Researcher: The target is a DUF87 domain-containing protein from the TACK group, with this sequence: MFRASDLLGKRILLVGDVGSGKTILTLNIVNKFIELGFGSEITILDFAPISIYHSGRRVGGKLIEYSFHQNLVKRYVDVDTYPPRILGKCRDEVLMYAKINRCRCESALKDFIDNPSNILIINDVSIYYHIGDLGLIVDALKLCKTFIGNAYFNGFIEDKFSTGISINEREMTKFLMNLMDLTINLNLQSLRLI

The starting design is this nanobody: DVQLVESGGGLVQAGGSLRLSCAASGFTFSSYYMYWGRQAPGKGREWVSGINTNGGSAYYASSVKGRFTISRDNAKNTLYLQMNNLKPEDTALYYCATRELDEESLVVGPFYWGQGTQVTVSS

Co-folded model of the target and the binder:
């Protein structure tokens, strides 16, 4: 139970497993910011891969898959990424996808840093740091007044080729949590906007 | 009582090096992620680097990556920041920080942080 307006000026991270509602809550927050008149200040970096079914569960999902109206924000950046642990058929293929994702997400972060806005939204920030550190996310955080991101955390997607990306993802998410004003763990509870 | 005491700051010429230390007490140091942050006069606070419990993972702000190295000695309850190739823009009050990561809380509490140590880099 919280108002979307209470998130303005703060850094917020939503974490959880697939199906925890982190993407939907992100979208609902964005819609509330638009209703409050902040649409022209919003940049969205959509790092999430297109949704697919895996083990009976929907994995991934871009905001535009949920009837998001991108013309109501200043900028929506659809980054073409892969779910590496799901699509990769061997260790090298998993790492290849993670590297492609890192490179493409880094380009989007560079573009934001060159032309920042007051509100930054990142849908599935963890895609960026399957490999590597937090990188340009920290620089981007300095340039906006409001940040809303979401990340995969404590979920069931297995690193079955022992690539190390699940360990790195967890470590970097924990670092990022500690840089936030508020972290919401959707594995433990659901929240409602007012 | 959590205490974090920074030392090792001072005046240094551009291109020089400094090593900051942070002595920790009042908590189980080896169970906590530790951070270095800084604040230049008239500017907002920014993080510089963070390190996990055993020193196996770290991250750096892009402005310091390749020049600064975070480390910890859990036997001495001490956090370090080796700063090389210092630039005038590195001039700031440097502080170490920690907070408990509460995965069940909806509200993240403030960092516990020290008084800081001043680093001044002259051109």
């Amino acid at each position: 139970m919280f108002r979307a307006s209470d998130l303005l000026g703060k850094r917020i991270l939503l974490v959880g497993d697939v199906g925890s509602g982190k993407t939907i809550l992100t979208l609902n927050i964005v819609n509330k910011f638009i209703e409050l008149g902040f649409g022209s200040e919003i940049t969205i970096l959509d790092f999430a891969p297109i949704s697919i079914y895996h083990s009976g569960r929907r994995v991934g999902g871009k905001l535009i898959e949920y009837s998001f109206h991108q013309n109501l924000v200043k900028r929506y950046v659809d980054v073409d990424t892969y779910p590496p642990r799901i699509l990769g058929k061997c260790r090298d293929e998993v790492l290849m996808y993670a590297k492609i994702n890192r490179c493409r997400c880094e380009s989007a972060l560079k573009d934001f840093i060159d032309n920042p806005s007051n509100i930054l939204i990142i849908n599935d920030v963890s895609i960026y740091y399957h490999i590597g550190d937090l990188g340009l996310i920290v620089d981007a955080l300095k340039l906006c007044k409001t940040f809303i991101g979401n990340a995969y955390f404590n979920g069931f997607i297995e690193d079955k080729f022992s690539t190390g990306i699940s360990i790195n993802e967890r470590e970097m998410t924990k670092f990022l949590m500690n840089l936030m004003d508020l972290t919401i763990n959707l594995n433990l509870q659901s929240l409602r906007l007012i | 009582d959590v205490q974090l005491v920074e030392s090792g700051g001072g005046l240094v010429q551009a291109g020089g090096s400094l090593r900051l230390s942070c002595a920790a007490s009042g908590f189980t140091f080896s169970s906590y992620y530790m951070y270095w942050g800084r604040q230049a006069p008239g500017k907002g606070r920014e993080w510089v680097s963070g390190i996990n419990t055993n020193g196996g993972s770290a991250y750096y702000a892009s402005s310091v990556k390749g020049r600064f190295t975070i480390s910890r000695d859990n036997a001495k309850n001490t956090l370090y920041l080796q700063m090389n190739n210092l630039k005038p823009e590195d001039t700031a009050l440097y502080y170490c920080a920690t907070r408990e990561l509460d995965e069940e809380s909806l509200v993240v509490g403030p960092f516990y942080w020290g008084q800081g140590t001043q680093v001044t880099v002259s051109s």

How does it sit on the target?

Modeller: It lies mainly against a helical surface. With each chain numbered sequentially, not by an antibody scheme, the binder's Y33, Y35 and Y59 gather around target F175. Binder Y33 and N52 hydrogen-bond to target E171, while CDR3 reaches across target K174, M177 and N178. The framework adds salt bridges from E46 and K65 to target K142 and D133, respectively. All structures and binding effects here are computed, not measured, and may be mistaken.

Researcher: What does R99G, in the binder's CDR3, do?

Modeller: It ranks worse than the starting design. The arginine hydrogen-bonds to the backbone of target N178 and M180 and rests against N178. Glycine has no side chain to offer those bonds and only grazes N178, so the loop probably loses an anchor. The starting design remains the template, meaning the best design so far, on which each step is made.

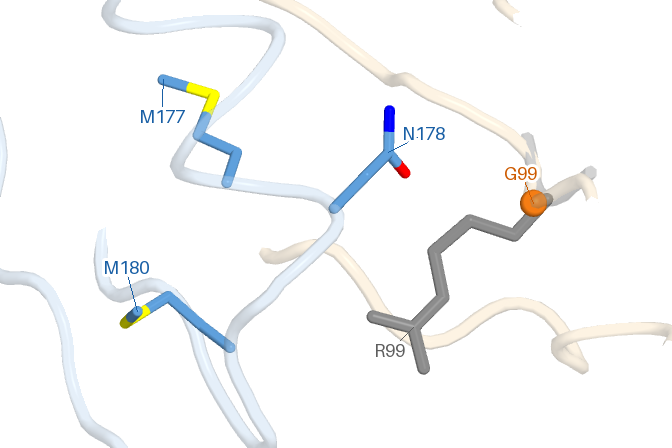
R99G is shown near target M177, N178 and M180, with the old side chain in gray, the new residue in orange and target residues in blue. Throughout, dashed lines are the polar contacts of just the one model drawn; a bond that most other predictions lack is treated as absent in the text.

Researcher: And V108I, further along CDR3?

Modeller: It ranks about level with the template, so valine stays. Valine touches target L182, whereas the slightly longer isoleucine touches T183, and binder F111 loses its packing against target N178. These contacts seem to matter little on balance.

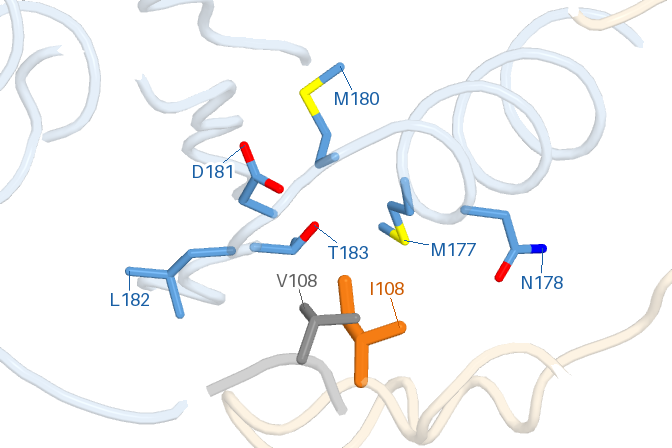
V108I is shown with target residues including L182 and T183.

Researcher: How does Y59R in CDR2 fare?

Modeller: It is predicted to diminish binding sharply. The tyrosine lies against target D133, L134, V138 and F175, a mostly nonpolar patch suited to an aromatic ring. The arginine variant cannot be placed reliably, so its contacts are unknown, but a flexible, charged side chain is plausibly a poor substitute there.

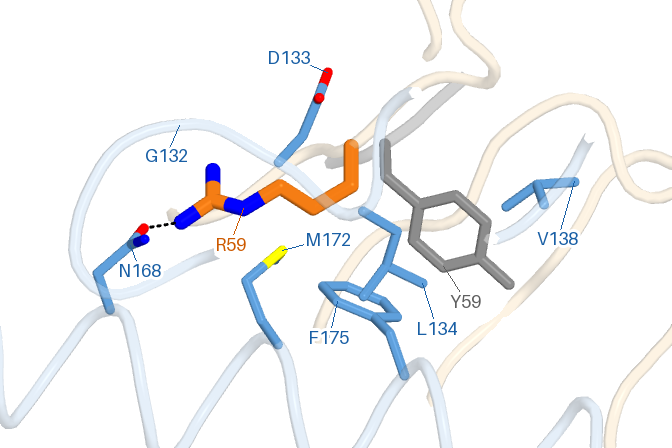
Y59R is shown with target residues including D133, L134, V138 and F175.

Researcher: What about Y35H in CDR1?

Modeller: That ranks lower. Histidine still meets target F175 and N178, but lacks the tyrosine's contact with L179 and its hydrogen bond to N178. Binder S57 and R99 also lose their packing against target E171 and N178, respectively. The smaller ring probably cannot reach far enough.

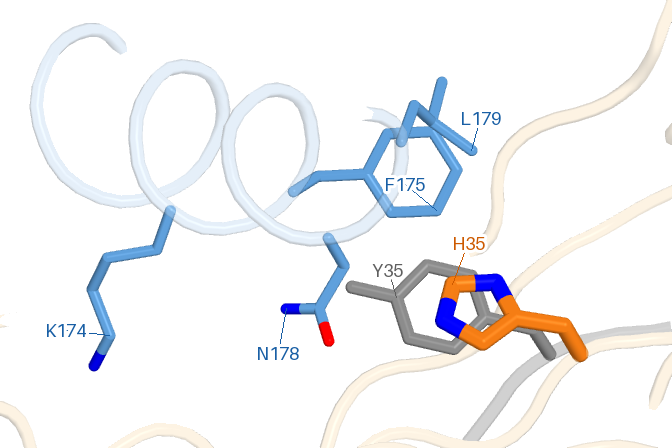
Y35H is shown beside target K174, F175, N178 and L179.

Researcher: What happens with N52V in CDR2?

Modeller: It underperforms in silico. Valine touches target E171 and F175 but cannot donate the asparagine's hydrogen bond to E171. Packing also lapses between binder S57 and target E171, and between binder F111 and target N178. Nonpolar contact apparently does not repay the loss of a polar partner for the glutamate.

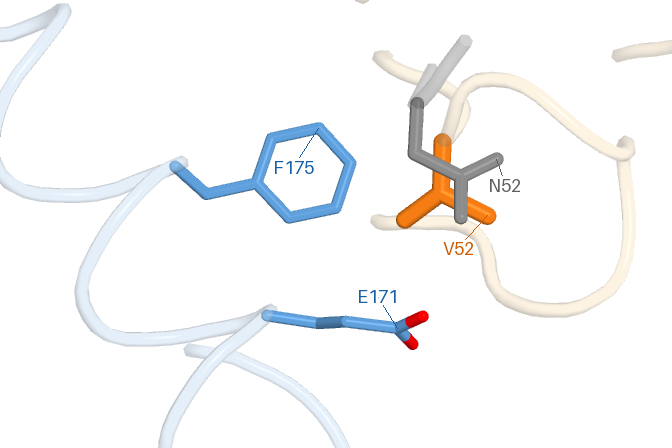
N52V is shown with target E171 and F175.

Researcher: Back in CDR3, what does L106G do?

Modeller: It is predicted to boost binding greatly, and becomes the template. Leucine rests against target Q189, while glycine merely brushes T183. Binder E104 gains a backbone hydrogen bond to target N185, although binder F111 eases off target N178. Since glycine contributes so little contact itself, its small size and backbone freedom may let the loop settle better along the target's strand.

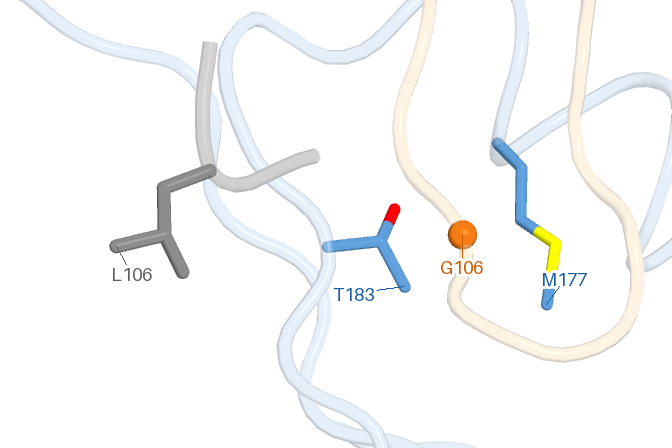
L106G is shown near target M177 and T183, with the old binder laid onto the new pose.

Researcher: And E103R, in the same loop?

Modeller: It ranks far below the template, in which the glutamate forms salt bridges with target R170 and K174. Arginine gives up both and brings a positive charge close to K174. Turning attraction into repulsion is the likely cause.

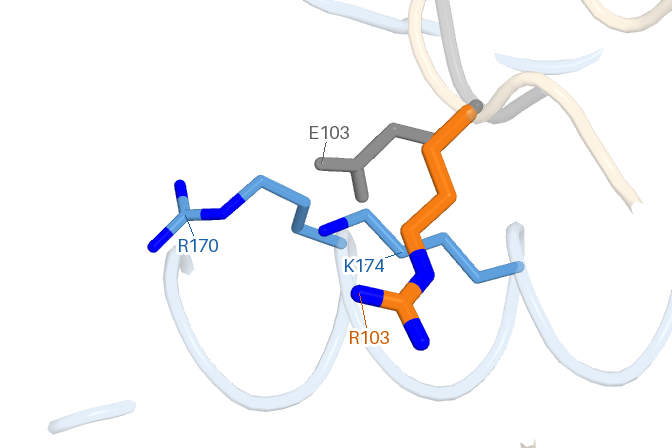
E103R is shown with target R170 and K174.

Researcher: How does R99L compare?

Modeller: It ranks much worse, and there is no dependable model of how it sits. Leucine's side chain cannot make the arginine's hydrogen bonds to the backbone of target N178 and M180, which suggests that nonpolar bulk is no replacement for them.

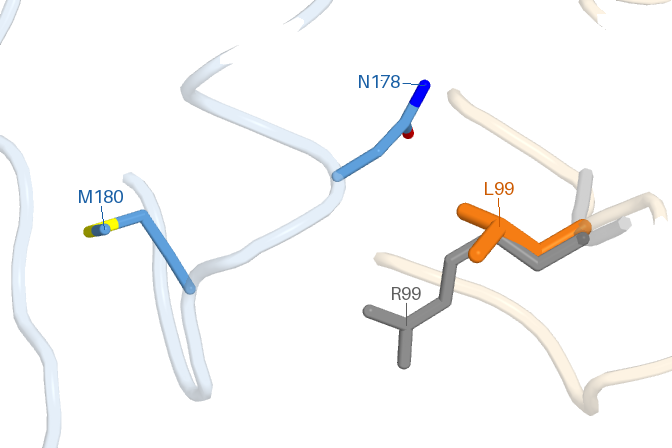
R99L is shown with target N178 and M180.

Researcher: What about L101Y, also in CDR3?

Modeller: This change is predicted to diminish binding. Leucine fits against target K174, M177 and N178, and tyrosine keeps only the latter two. Binder F111 regains its packing against target N178, but the backbone bond from binder E104 to target N185 disappears. The larger, stiffer ring may nudge the loop out of place.

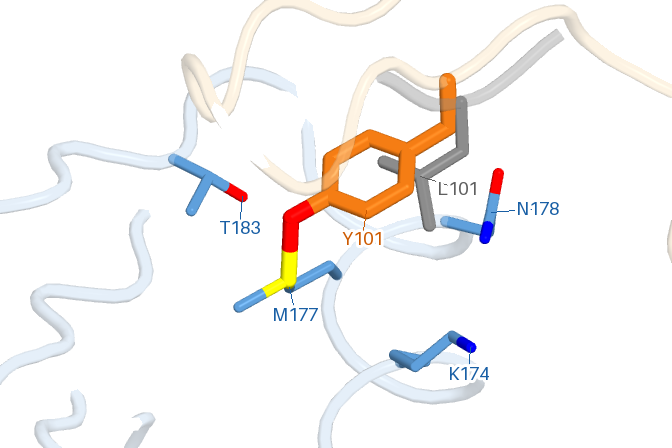
L101Y is shown among target K174, M177, N178 and T183.

Researcher: What does R99I give?

Modeller: It underperforms heavily in silico. As with leucine, the pose is too uncertain to read contacts from. Isoleucine likewise has no side-chain donor for the backbone of target N178 and M180, the probable shared weakness of these replacements.

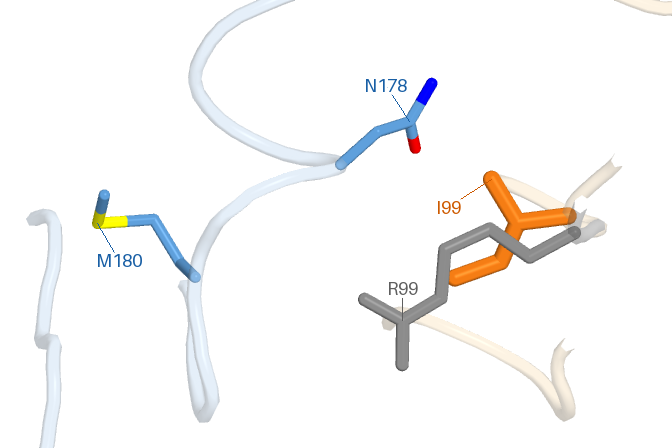
R99I is shown beside target N178 and M180.

Researcher: And F111W, near the end of CDR3?

Modeller: It ranks higher, and joins L106G in the template. Both phenylalanine and tryptophan make only glancing contact with target N178, so the contacts do not explain the gain.

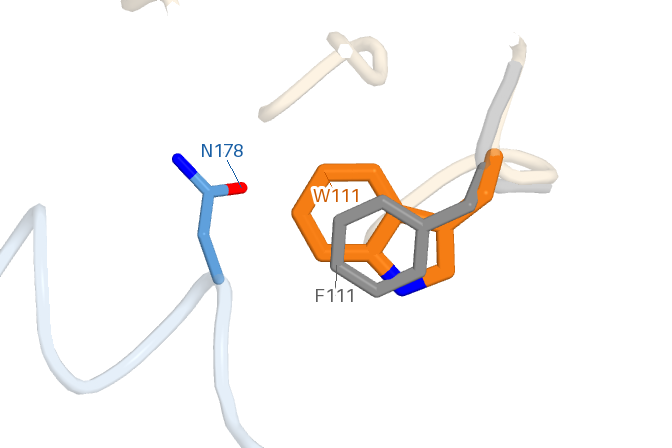
F111W is shown near target N178.

Researcher: How does R99L fare on this template?

Modeller: Again it ranks far lower, with no trustworthy pose. The tryptophan does not appear to make the arginine's bonds to target N178 and M180 dispensable.

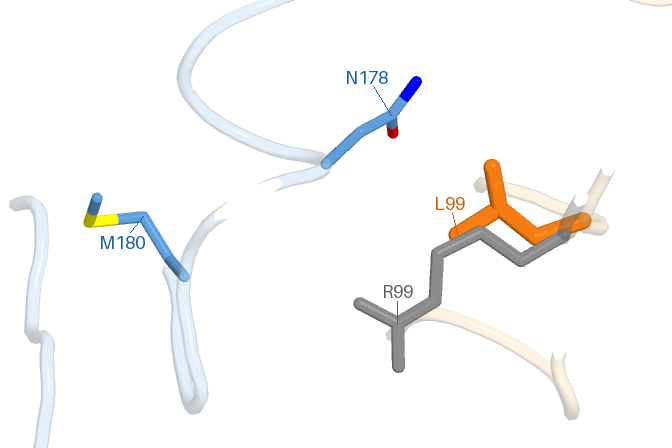
R99L is shown near target N178 and M180.

Researcher: What happens with G106D?

Modeller: It ranks worse, so glycine stays. Where glycine skims target M177 and T183, aspartate hydrogen-bonds to the backbone of N185. Binder E103 gains contact with target F153 and a backbone bond to N185, and binder W111 settles against target N178. Yet binder E104 loses its backbone bond to N185. Both the leucine and aspartate versions lack that bond, so the loop arrangement that glycine allows may count for more than added contacts.

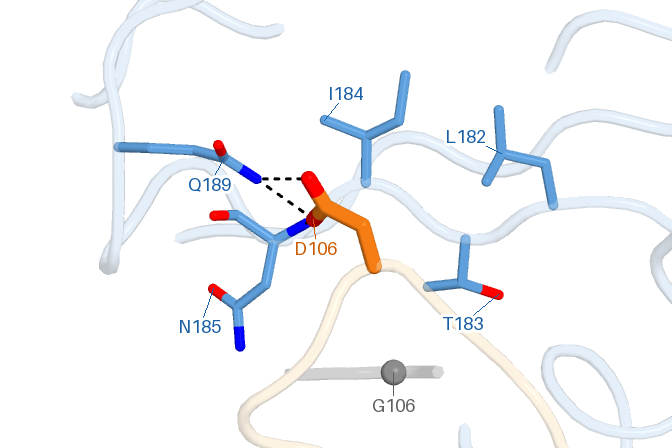
G106D is shown near target L182, T183, I184, N185 and Q189, with the old binder laid onto the new pose.

Researcher: Returning to CDR2, what about N52T?

Modeller: It is predicted to diminish binding severely. Threonine touches target F175 in place of the asparagine's hydrogen bond to E171, and binder S57 also loses contact with E171. Although threonine is polar, its hydroxyl may sit too close to the backbone to reach the glutamate.

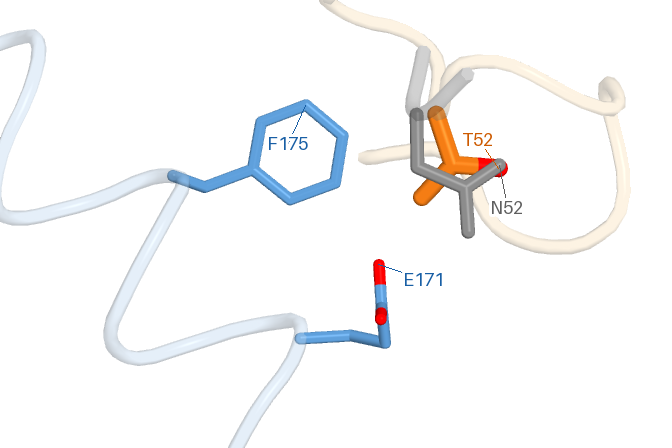
N52T is shown beside target E171 and F175.

Researcher: And S57F, in that same loop?

Modeller: It outperforms the template in silico and is carried forward. Serine touches only target E171, whereas phenylalanine spreads across I167, N168, E171 and M172. The ring probably helps by covering more of the helix, including the nonpolar isoleucine and methionine.

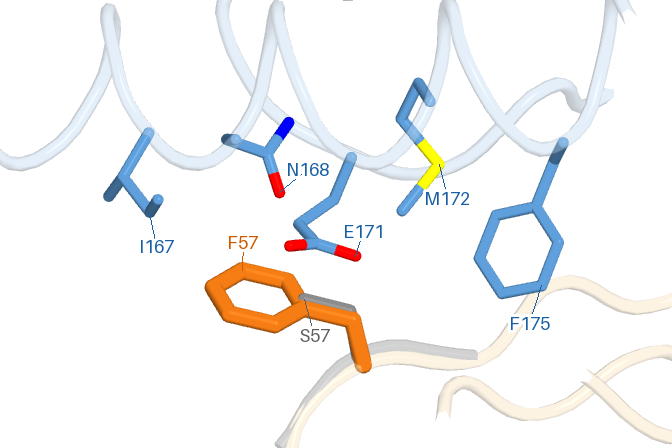
S57F is shown with target I167, N168, E171, M172 and F175.

Researcher: What does N52P do?

Modeller: It ranks far worse. Proline contacts target F175, but the hydrogen bond to E171 is gone, as with valine and threonine. That common loss probably contributes to all three results, and proline may also constrain the loop's backbone.

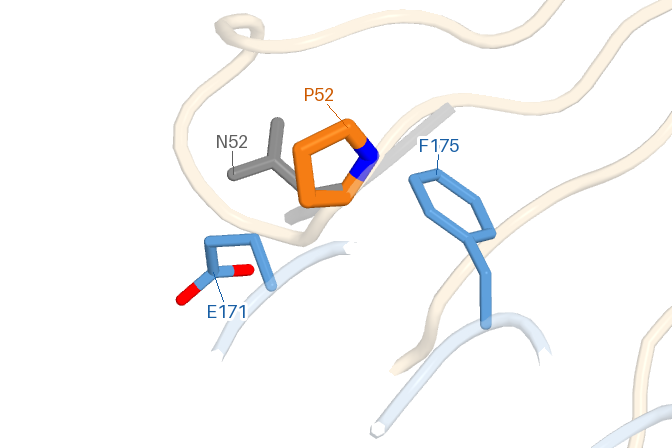
N52P is shown near target E171 and F175.

Researcher: How about G50L, at the start of CDR2?

Modeller: That step ranks much lower. Glycine hardly reaches target F175, while leucine presses against F175 and L179, and binder N52 and F57 also gain contact with F175. However, binder Y35 loses its packing against F175, binder R99 its packing against target N178, and binder Y60 its backbone bond to target D133. The added bulk seems to crowd an already occupied part of the interface.

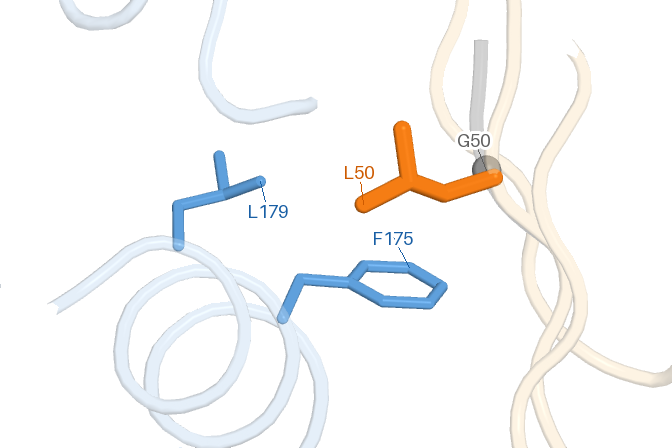
G50L is shown with target F175 and L179.

Researcher: Which design comes out best overall?

Modeller: The one combining L106G, F111W and S57F, which ranks far better than the start and has a confidently predicted interface. Its sequence is: DVQLVESGGGLVQAGGSLRLSCAASGFTFSSYYMYWGRQAPGKGREWVSGINTNGGFAYYASSVKGRFTISRDNAKNTLYLQMNNLKPEDTALYYCATRELDEESGVVGPWYWGQGTQVTVSS

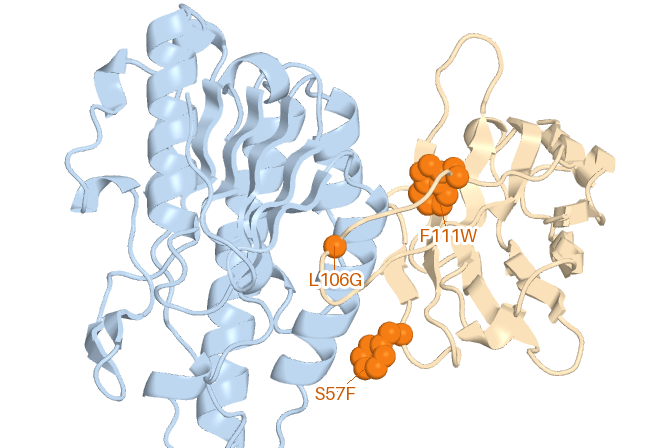
The whole final complex is shown with the target in pale blue, the binder in pale orange and the side chains that differ from the start as orange spheres.

Researcher: So what does this target want from a binder?

Modeller: The predictions favor aromatic side chains over its helical surface: binder Y35 and Y59 around target F175, and binder F57 against target I167 and M172. They also favor well-placed polar partners, namely binder N52 for target E171, binder R99 for the backbone of target N178 and M180, and an acidic binder E103 beside target K174. Binder Y33 and the framework make contacts too, though no step tests them.

In CDR3, leucine is preferred to tyrosine at 101, glycine to leucine or aspartate at 106, and tryptophan to phenylalanine at 111, the last for unclear reasons. The predictions argue against arginine at binder positions 59 and 103, a shorter ring at 35, bulk at 50, and giving up the hydrogen bonds at 52 or 99. Extra contact is worth seeking where it leaves those existing interactions intact.